# Mutating a nanobody against ribosomal protein uL29

The target, large ribosomal subunit protein uL29 from Saprospira: MDKIKATSMTDEQLREALEQAETALHEMVYQHNVSALARPSDLKLARKNIARIKTELRARELKQLEEAGDLKRDRIRARRKKK

The starting binder, a nanobody: QVQLVESGGGPVEAGGSLRLSCAASGRTYFIYAMAWFRQAPGKEREFLSVLKRVGDRISIADSVKGRFTMSRDPAKITVYLQMNGLKPEDTAVYYCAATSDLQITGLRPPEDYADWGQGTQVTVSS

This is the structural model for those sequences.
């Protein structure tokens, strides 16, 4: 069972894992179409892991945007409080 | 299921070279990384190297860095271990392993690998 734990991975690890998982899914679909080799459960797991990775990456992106907005507000407040 | 078959082992004189191969077959779409391990008599399995399929990222254990190199055949799921400057201390059974764990990095223990070959004996005479 290769359910990933996306929250424990760095941004670089997540981007790499996404590329690997998408490549594997494309290969699974190809092998299934030509030889029925891929199991439906393998396809389902691959899709779920891709979704988990994308969800975590999006959550981190939103947090970074929120922090950037907070930093802009803090700089404005600090400038007004000087003096 | 994935089947792994090592080949290329055998006797070799100290200072010599060998190239090991590991061919994967079956549902190879699950293989995200392939690794080499070895086990000398009376010792624990020792990590040697790992290659991640996407990006061809390779990590090599410090104990063999500079003497061993890992590579793959771009046309199929086959990895190689080129072993140069062999010493009697390199005598061991060499194992190929594979994992579908997307989080595998560098120096991971044998427990992180789900699929193993039967091993190939390398014997380095002095």
């Amino acid at each position: 069972m290769d359910k990933i734990k996306a929250t424990s991975m760095t941004d670089e690890q997540l981007r790499e894992a996404l590329e690997q998982a998408e490549t594997a899914l494309h290969e699974m679909v190809y092998q299934h179409n030509v030889s029925a080799l891929a199991r439906p459960s393998d396809l389902k797991l691959a899709r779920k892991n891709i979704a988990r990775i994308k969800t975590e990456l999006r959550a981190r992106e939103l947090k970074q945007l929120e922090e950037a907005g907070d930093l802009k507000r803090d700089r404005i407040r600090a400038r007004r409080k000087k003096k | 299921q994935v089947q792994l078959v090592e080949s290329g082992g055998g006797p070799v004189e100290a200072g010599g070279s060998l190239r090991l191969s590991c061919a994967a077959s079956g549902r190879t779409y699950f293989i995200y990384a392939m690794a080499w391990f070895r086990q000398a008599p009376g010792k624990e399995r020792e990590f040697l190297s790992v290659l991640k399929r996407v990006g061809d990222r390779i990590s090599i254990a410090d104990s063999v860095k500079g003497r061993f190199t890992m590579s793959r055949d771009p046309a199929k799921i086959t990895v190689y271990l080129q072993m140069n400057g062999l010493k009697p201390e390199d005598t061991a059974v060499y194992y190929c392993a594979a994992t579908s764990d997307l989080q595998i990095t560098g120096l991971r223990p044998p427990e992180d690998y789900a699929d193993w070959g039967q091993g190939t004996q390398v014997t380095v005479s002095s």

The site follows a target helix bearing acidic Glu16, Glu19 and Glu27, polar Gln20, and nonpolar Ala17, Ala24 and Met28. It extends to the target's N-terminal loop, the Leu37–Arg39 loop and Asp42. All structures and binding effects described here are inferred by computation rather than observed.

Each step mutates the current lead, the best binder so far. Numbering is sequential along each chain and follows no antibody scheme.

## Step 1

Q: Binder Tyr29, in CDR1, lies against target Glu27, Met28, Leu37 and Ala38 and hydrogen-bonds to Asp42. Should Tyr29→Phe be considered a downgrade?

A: No, it is predicted to be essentially a lateral move, and Tyr29 stays. Phenylalanine loses the hydrogen bond and the Glu27 contact but keeps the other packing. A new salt bridge from binder Arg27 to target Asp42 may compensate.

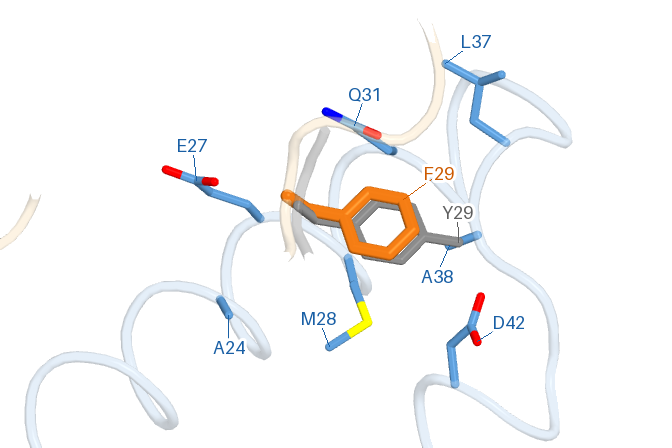
Tyr29→Phe, with the old side chain gray, the new one orange, and target residues including Met28 and Asp42 blue. Throughout, dashed lines are the polar contacts of just the one model drawn; the description keeps to bonds found in a majority of the models.

## Step 2

Q: In CDR2, Lys52 forms a salt bridge with target Glu16, while Gly55 has no steady contact. Is Lys52→Arg with Gly55→Arg an upgrade or a downgrade?

A: A predicted upgrade, and both mutations carry forward. Arg52 keeps the bridge, while Arg55 rests against target Glu16 and pairs with Glu12 and Glu19. The added contact plausibly helps, though neither mutation can be credited alone.

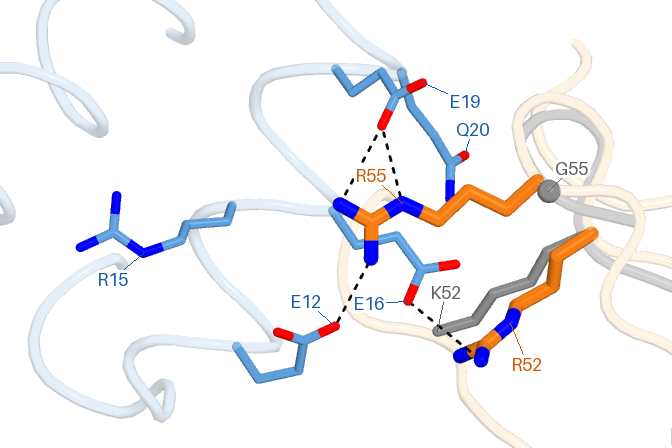
Lys52→Arg and Gly55→Arg beside target Glu12, Glu16 and Glu19.

## Step 3

Q: Arg27, in CDR1, touches target Leu37 and Arg39, and Gln103, in CDR3, touches Ile4 and Met9. Both hydrogen-bond to the target's backbone. What's the effect of Arg27→Asn with Gln103→Val?

A: Negative, and strongly so in the prediction. No reliable bound arrangement emerges. The shorter side chains may miss those hydrogen bonds, but their effects cannot be separated.

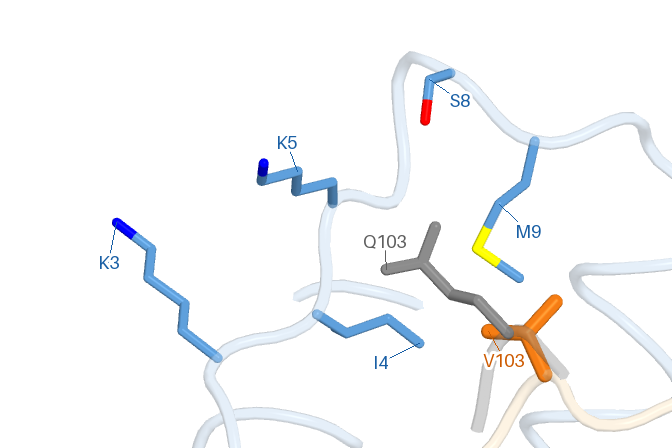
Gln103→Val beside target Ile4, Lys5 and Met9.

## Step 4

Q: Binder Tyr29 covers target Met28 and hydrogen-bonds to Asp42 and the Arg39 backbone, while binder Arg55 pairs with Glu12 and Glu19. Does Tyr29→Lys with Arg55→Lys gain or lose affinity?

A: It loses a great deal of predicted affinity and cannot be placed confidently on the target. Since position 55 keeps its charge, the missing aromatic ring is the likelier cause, though this is untested.

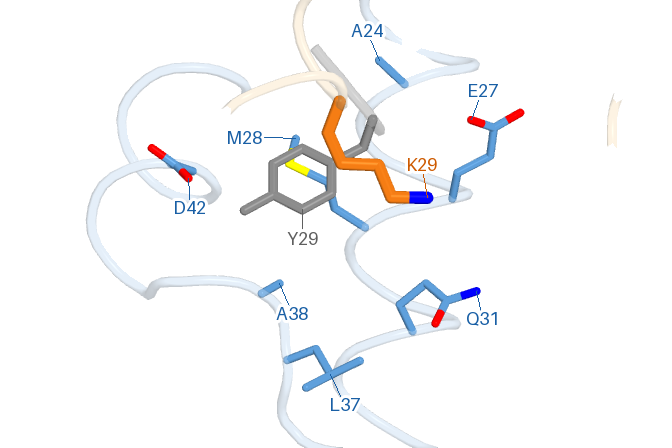
Tyr29→Lys beside target Glu27, Met28 and Asp42.

## Step 5

Q: Binder Arg27 hydrogen-bonds to the backbone of target Leu37 but sits near the similarly charged Arg39. Should Arg27→Asp be considered a downgrade?

A: Yes, a predicted downgrade. Aspartate forms a salt bridge with Arg39, but the backbone bond disappears, and binder Tyr29 and Leu102 lose target Asp42 and Ala21, respectively. These losses apparently outweigh the better charge match.

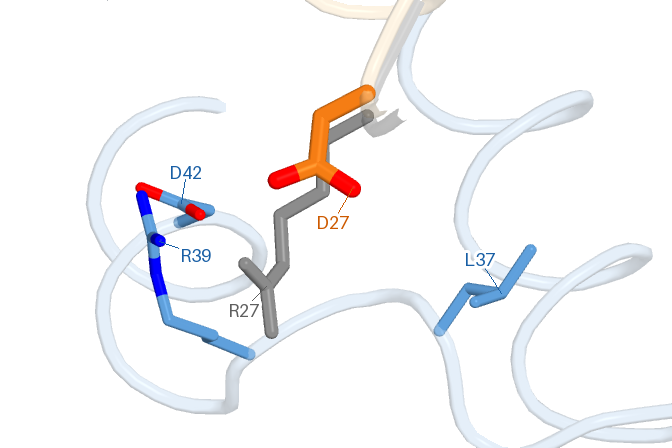
Arg27→Asp beside target Leu37, Arg39 and Asp42.

## Step 6

Q: Val54, in CDR2, rests against target Glu19 and Gln20. Is Val54→Lys an upgrade or a downgrade?

A: A computed downgrade. Lysine keeps both contacts and hydrogen-bonds to target Thr23, while binder Leu102 loses target Ala21. Compact valine may fit better than a long, flexible chain, even beside an acidic residue.

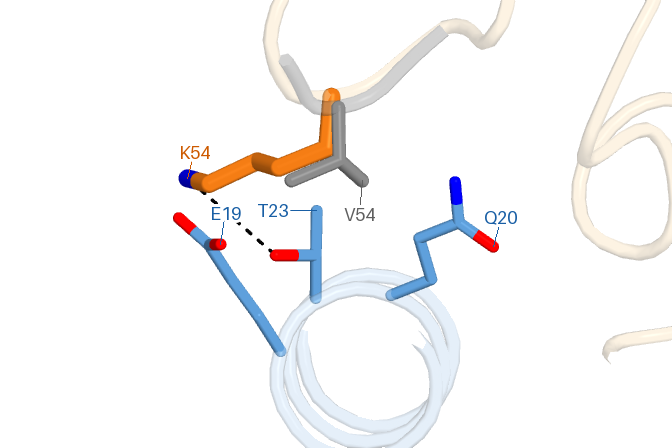
Val54→Lys beside target Glu19, Gln20 and Thr23.

## Step 7

Q: Gly26, in CDR1, grazes target Gln31 and Leu37, and Leu102, in CDR3, nestles among target Ile4, Ala17 and Ala21. What's the effect of Gly26→Leu with Leu102→Asn?

A: Negative, by a large predicted margin, with no dependable model of the complex. Polar asparagine probably suits that nonpolar patch poorly, but replacing the glycine could also be responsible.

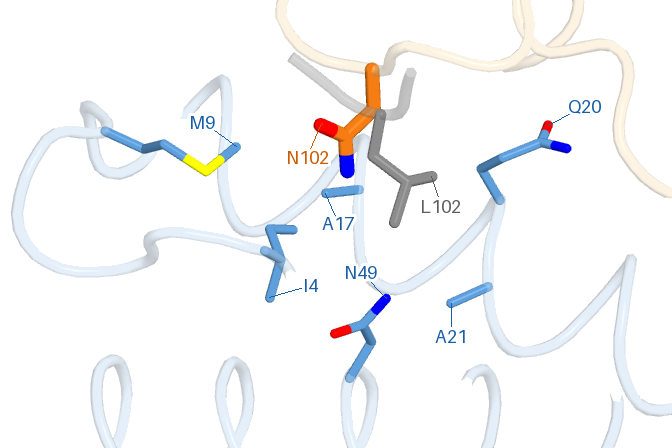
Leu102→Asn beside target Ile4, Ala17 and Ala21.

## Step 8

Q: Phe30, in CDR1, contacts target Met1, Met28 and Asp42. Does Phe30→Tyr gain or lose affinity?

A: Neither; predicted affinity is roughly conserved, and Phe30 stays. Tyrosine hydrogen-bonds to target Arg39 and Asp42 but leaves both methionines, apparently an even trade of nonpolar packing for polar bonds.

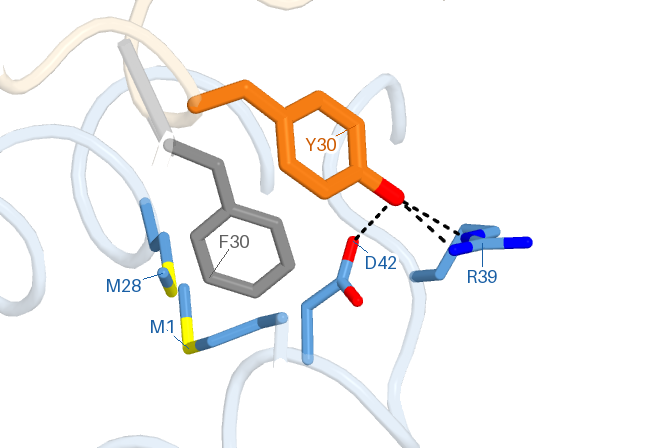
Phe30→Tyr beside target Met1, Met28, Arg39 and Asp42.

## Step 9

Q: Binder Phe30 touches target Met1, Met28 and Asp42, and its CDR1 neighbour Tyr32 touches Met1, Gln20 and Ala24. Does Phe30→Arg with Tyr32→Pro count as a downgrade?

A: Yes, a modelled downgrade. Arg30 forms a salt bridge with Asp42, Pro32 reaches only Gln20, and binder Leu102 loses target Ala17 and Ala21. Removing both rings probably sacrifices too much packing, and proline may also distort the loop.

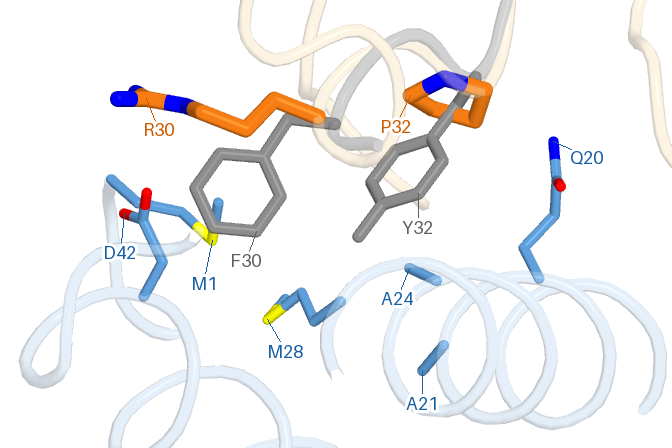
Phe30→Arg and Tyr32→Pro beside target Met1, Gln20, Met28 and Asp42.

## Step 10

Q: Binder Arg27 lies along target Leu37 and Arg39, bonding to the Leu37 backbone. Is Arg27→Leu an upgrade or a downgrade?

A: A large predicted downgrade, leaving the binding geometry uncertain. Leucine removes the like-charge pairing but, like aspartate, cannot donate a side-chain hydrogen bond. Arginine's reach and bonding seem to matter more than the repulsion.

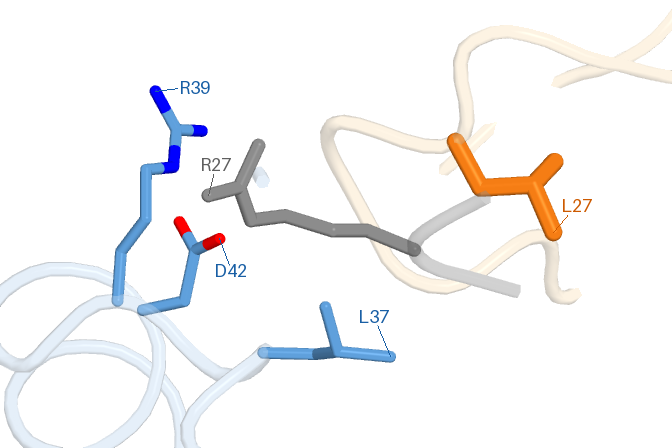
Arg27→Leu beside target Leu37, Arg39 and Asp42.

## Step 11

Q: Binder Tyr32 sits against target Met1, Gln20 and Ala24. What's the effect of Tyr32→Phe?

A: Positive, as predicted, and this becomes the current lead. Phe32 keeps those contacts, and its backbone hydrogen-bonds to Gln20. Binder Thr28 gains a hydrogen bond to target Gln31, and binder Leu102 reaches Met1 and Asn49. Dropping the hydroxyl may let the ring settle better on this largely nonpolar spot.

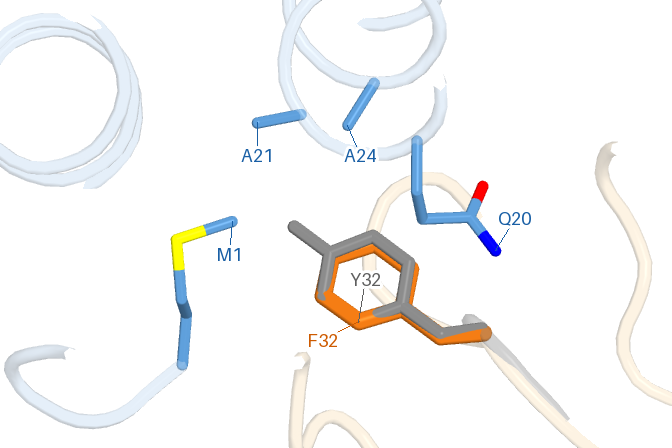
Tyr32→Phe beside target Met1, Gln20 and Ala24.

## Step 12

Q: Gly106, in CDR3, makes no lasting target contact. Should Gly106→Asn be considered a downgrade?

A: Yes, a computed downgrade. Asparagine also stays off the target. Despite new contacts from binder Ile31 and Val54, its Arg27, Thr28 and Tyr29 lose hydrogen bonds to the target. Glycine may permit a loop shape that indirectly helps seat CDR1.

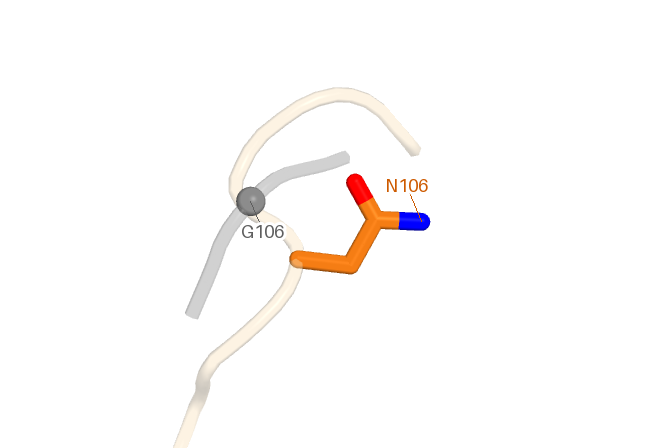
Gly106→Asn, with no target residue close enough to draw.

## Step 13

Q: Thr105, in CDR3, leans on target Gln13. Is Thr105→Pro an upgrade or a downgrade?

A: A predicted downgrade. Proline only brushes Gln13, binder Thr28 loses its bond to target Gln31, and binder Leu102 loses Ala21 and Asn49. A stiffer backbone may shift CDR3 out of position.

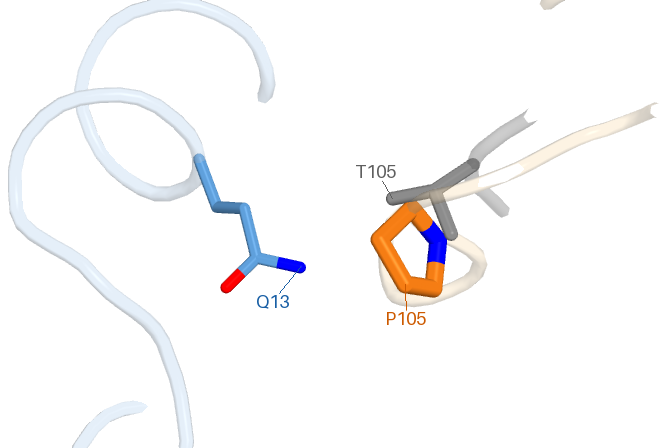
Thr105→Pro beside target Gln13.

## Step 14

Q: Binder Arg55 now touches target Glu16 and forms a salt bridge with Glu19. Does Arg55→Ile gain or lose affinity?

A: It gains predicted affinity and becomes the current lead. Isoleucine lies against target Glu16 and Gln20, binder Val54 reaches Thr23, and the binder's Leu102 backbone bonds to Gln20. The Glu19 bridge goes, as do some contacts of binder Arg57 and Gln103. Packing against the carbon portions of polar side chains seems more valuable here than charge.

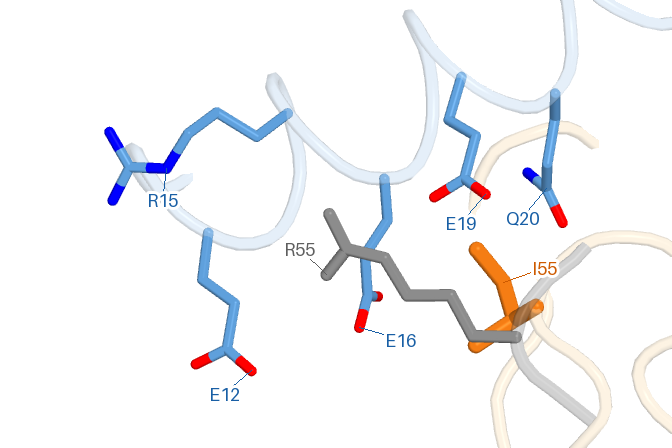
Arg55→Ile beside target Glu16, Glu19 and Gln20.

## Step 15

Q: Binder Phe32 fits against target Met1, Gln20 and Ala24. What's the effect of Phe32→Trp?

A: Negative, with a large predicted loss. Tryptophan touches the same residues, and binder Gln103 regains contacts. However, binder Phe30 loses target Ala24, while target Gln20 loses its packing with Ile55 and its bond to Leu102. The larger ring may wedge neighbouring contacts apart.

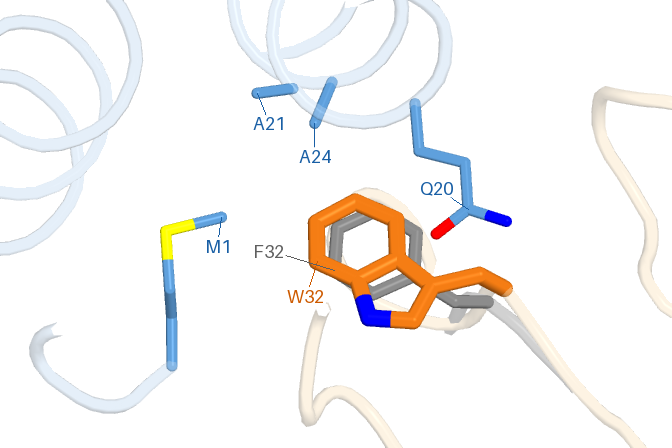
Phe32→Trp beside target Met1, Gln20 and Ala24.

## Step 16

Q: Binder Gly26 only skims target Gln31 and Leu37. Does Gly26→Arg gain or lose affinity?

A: It loses predicted affinity heavily. Arginine finds no steady partner, and binder Arg27 loses its bond to the target's Leu37 backbone. Binder Tyr29 and Ile55 also lose target Glu27 and Gln20, respectively. CDR1 may depend on glycine's small size or backbone freedom.

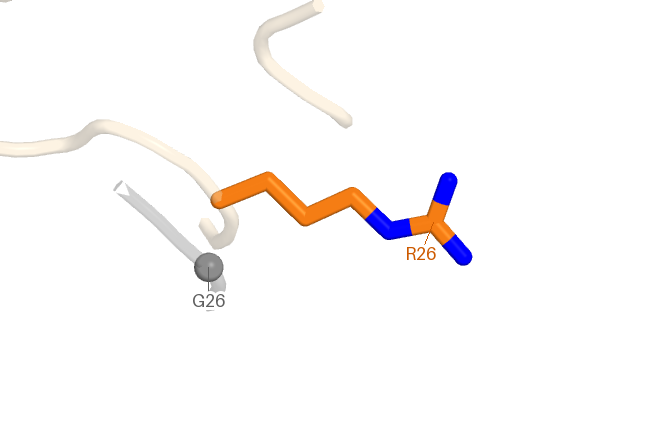
Gly26→Arg, with no target residue near enough to show.

## Step 17

Q: Binder Tyr29 covers target Met28 and bonds to Arg39 and Asp42, while binder Leu102 sits among Met1, Ile4, Ala17, Gln20 and Ala21. Should Tyr29→Asn with Leu102→Tyr be considered a downgrade?

A: Yes, a severe predicted downgrade, without a trustworthy bound structure. Asparagine may be too small to replace the ring, and tyrosine too bulky for leucine's niche. Either could be responsible.

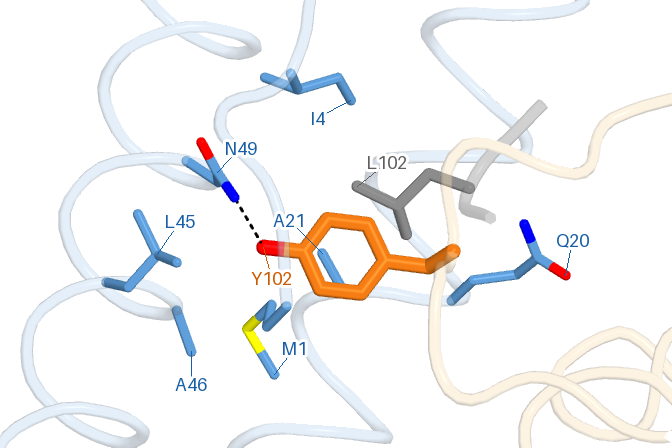
Leu102→Tyr beside target Met1, Ile4, Gln20 and Ala21.

## What this target wants

The best design overall: QVQLVESGGGPVEAGGSLRLSCAASGRTYFIFAMAWFRQAPGKEREFLSVLRRVIDRISIADSVKGRFTMSRDPAKITVYLQMNGLKPEDTAVYYCAATSDLQITGLRPPEDYADWGQGTQVTVSS

It carries Tyr32→Phe, Lys52→Arg and Gly55→Ile, the last by way of arginine. It is predicted to bind far better than the start, with moderate confidence in the modelled interface.

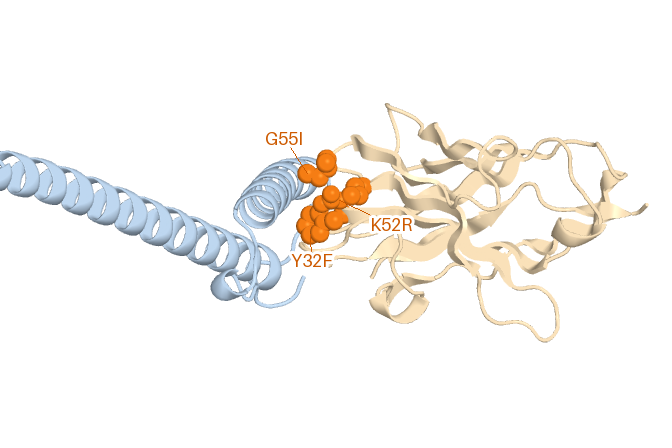
The final complex, with the target pale blue, the binder pale orange, and side chains differing from the start as orange spheres.

The predictions favor an aromatic CDR1 over the target's Met1, Ala24 and Met28. Tyrosine or phenylalanine serves at binder positions 29 and 30, while phenylalanine does best at 32. Binder Arg27 and Thr28 add hydrogen bonds to target Leu37 and Gln31, and binder Leu102 fills the nonpolar patch around Ile4, Ala17 and Ala21. In CDR2, they favor branched nonpolar side chains at 54 and 55, alongside Arg52 and Arg53 pairing with target Glu16 and Glu27.

They argue against replacing binder Arg27 merely to relieve repulsion, and against tryptophan at 32, lysine at 54 or proline at 105. They also favor keeping binder Gly26 and Gly106, which make little or no contact but may shape the loops that do.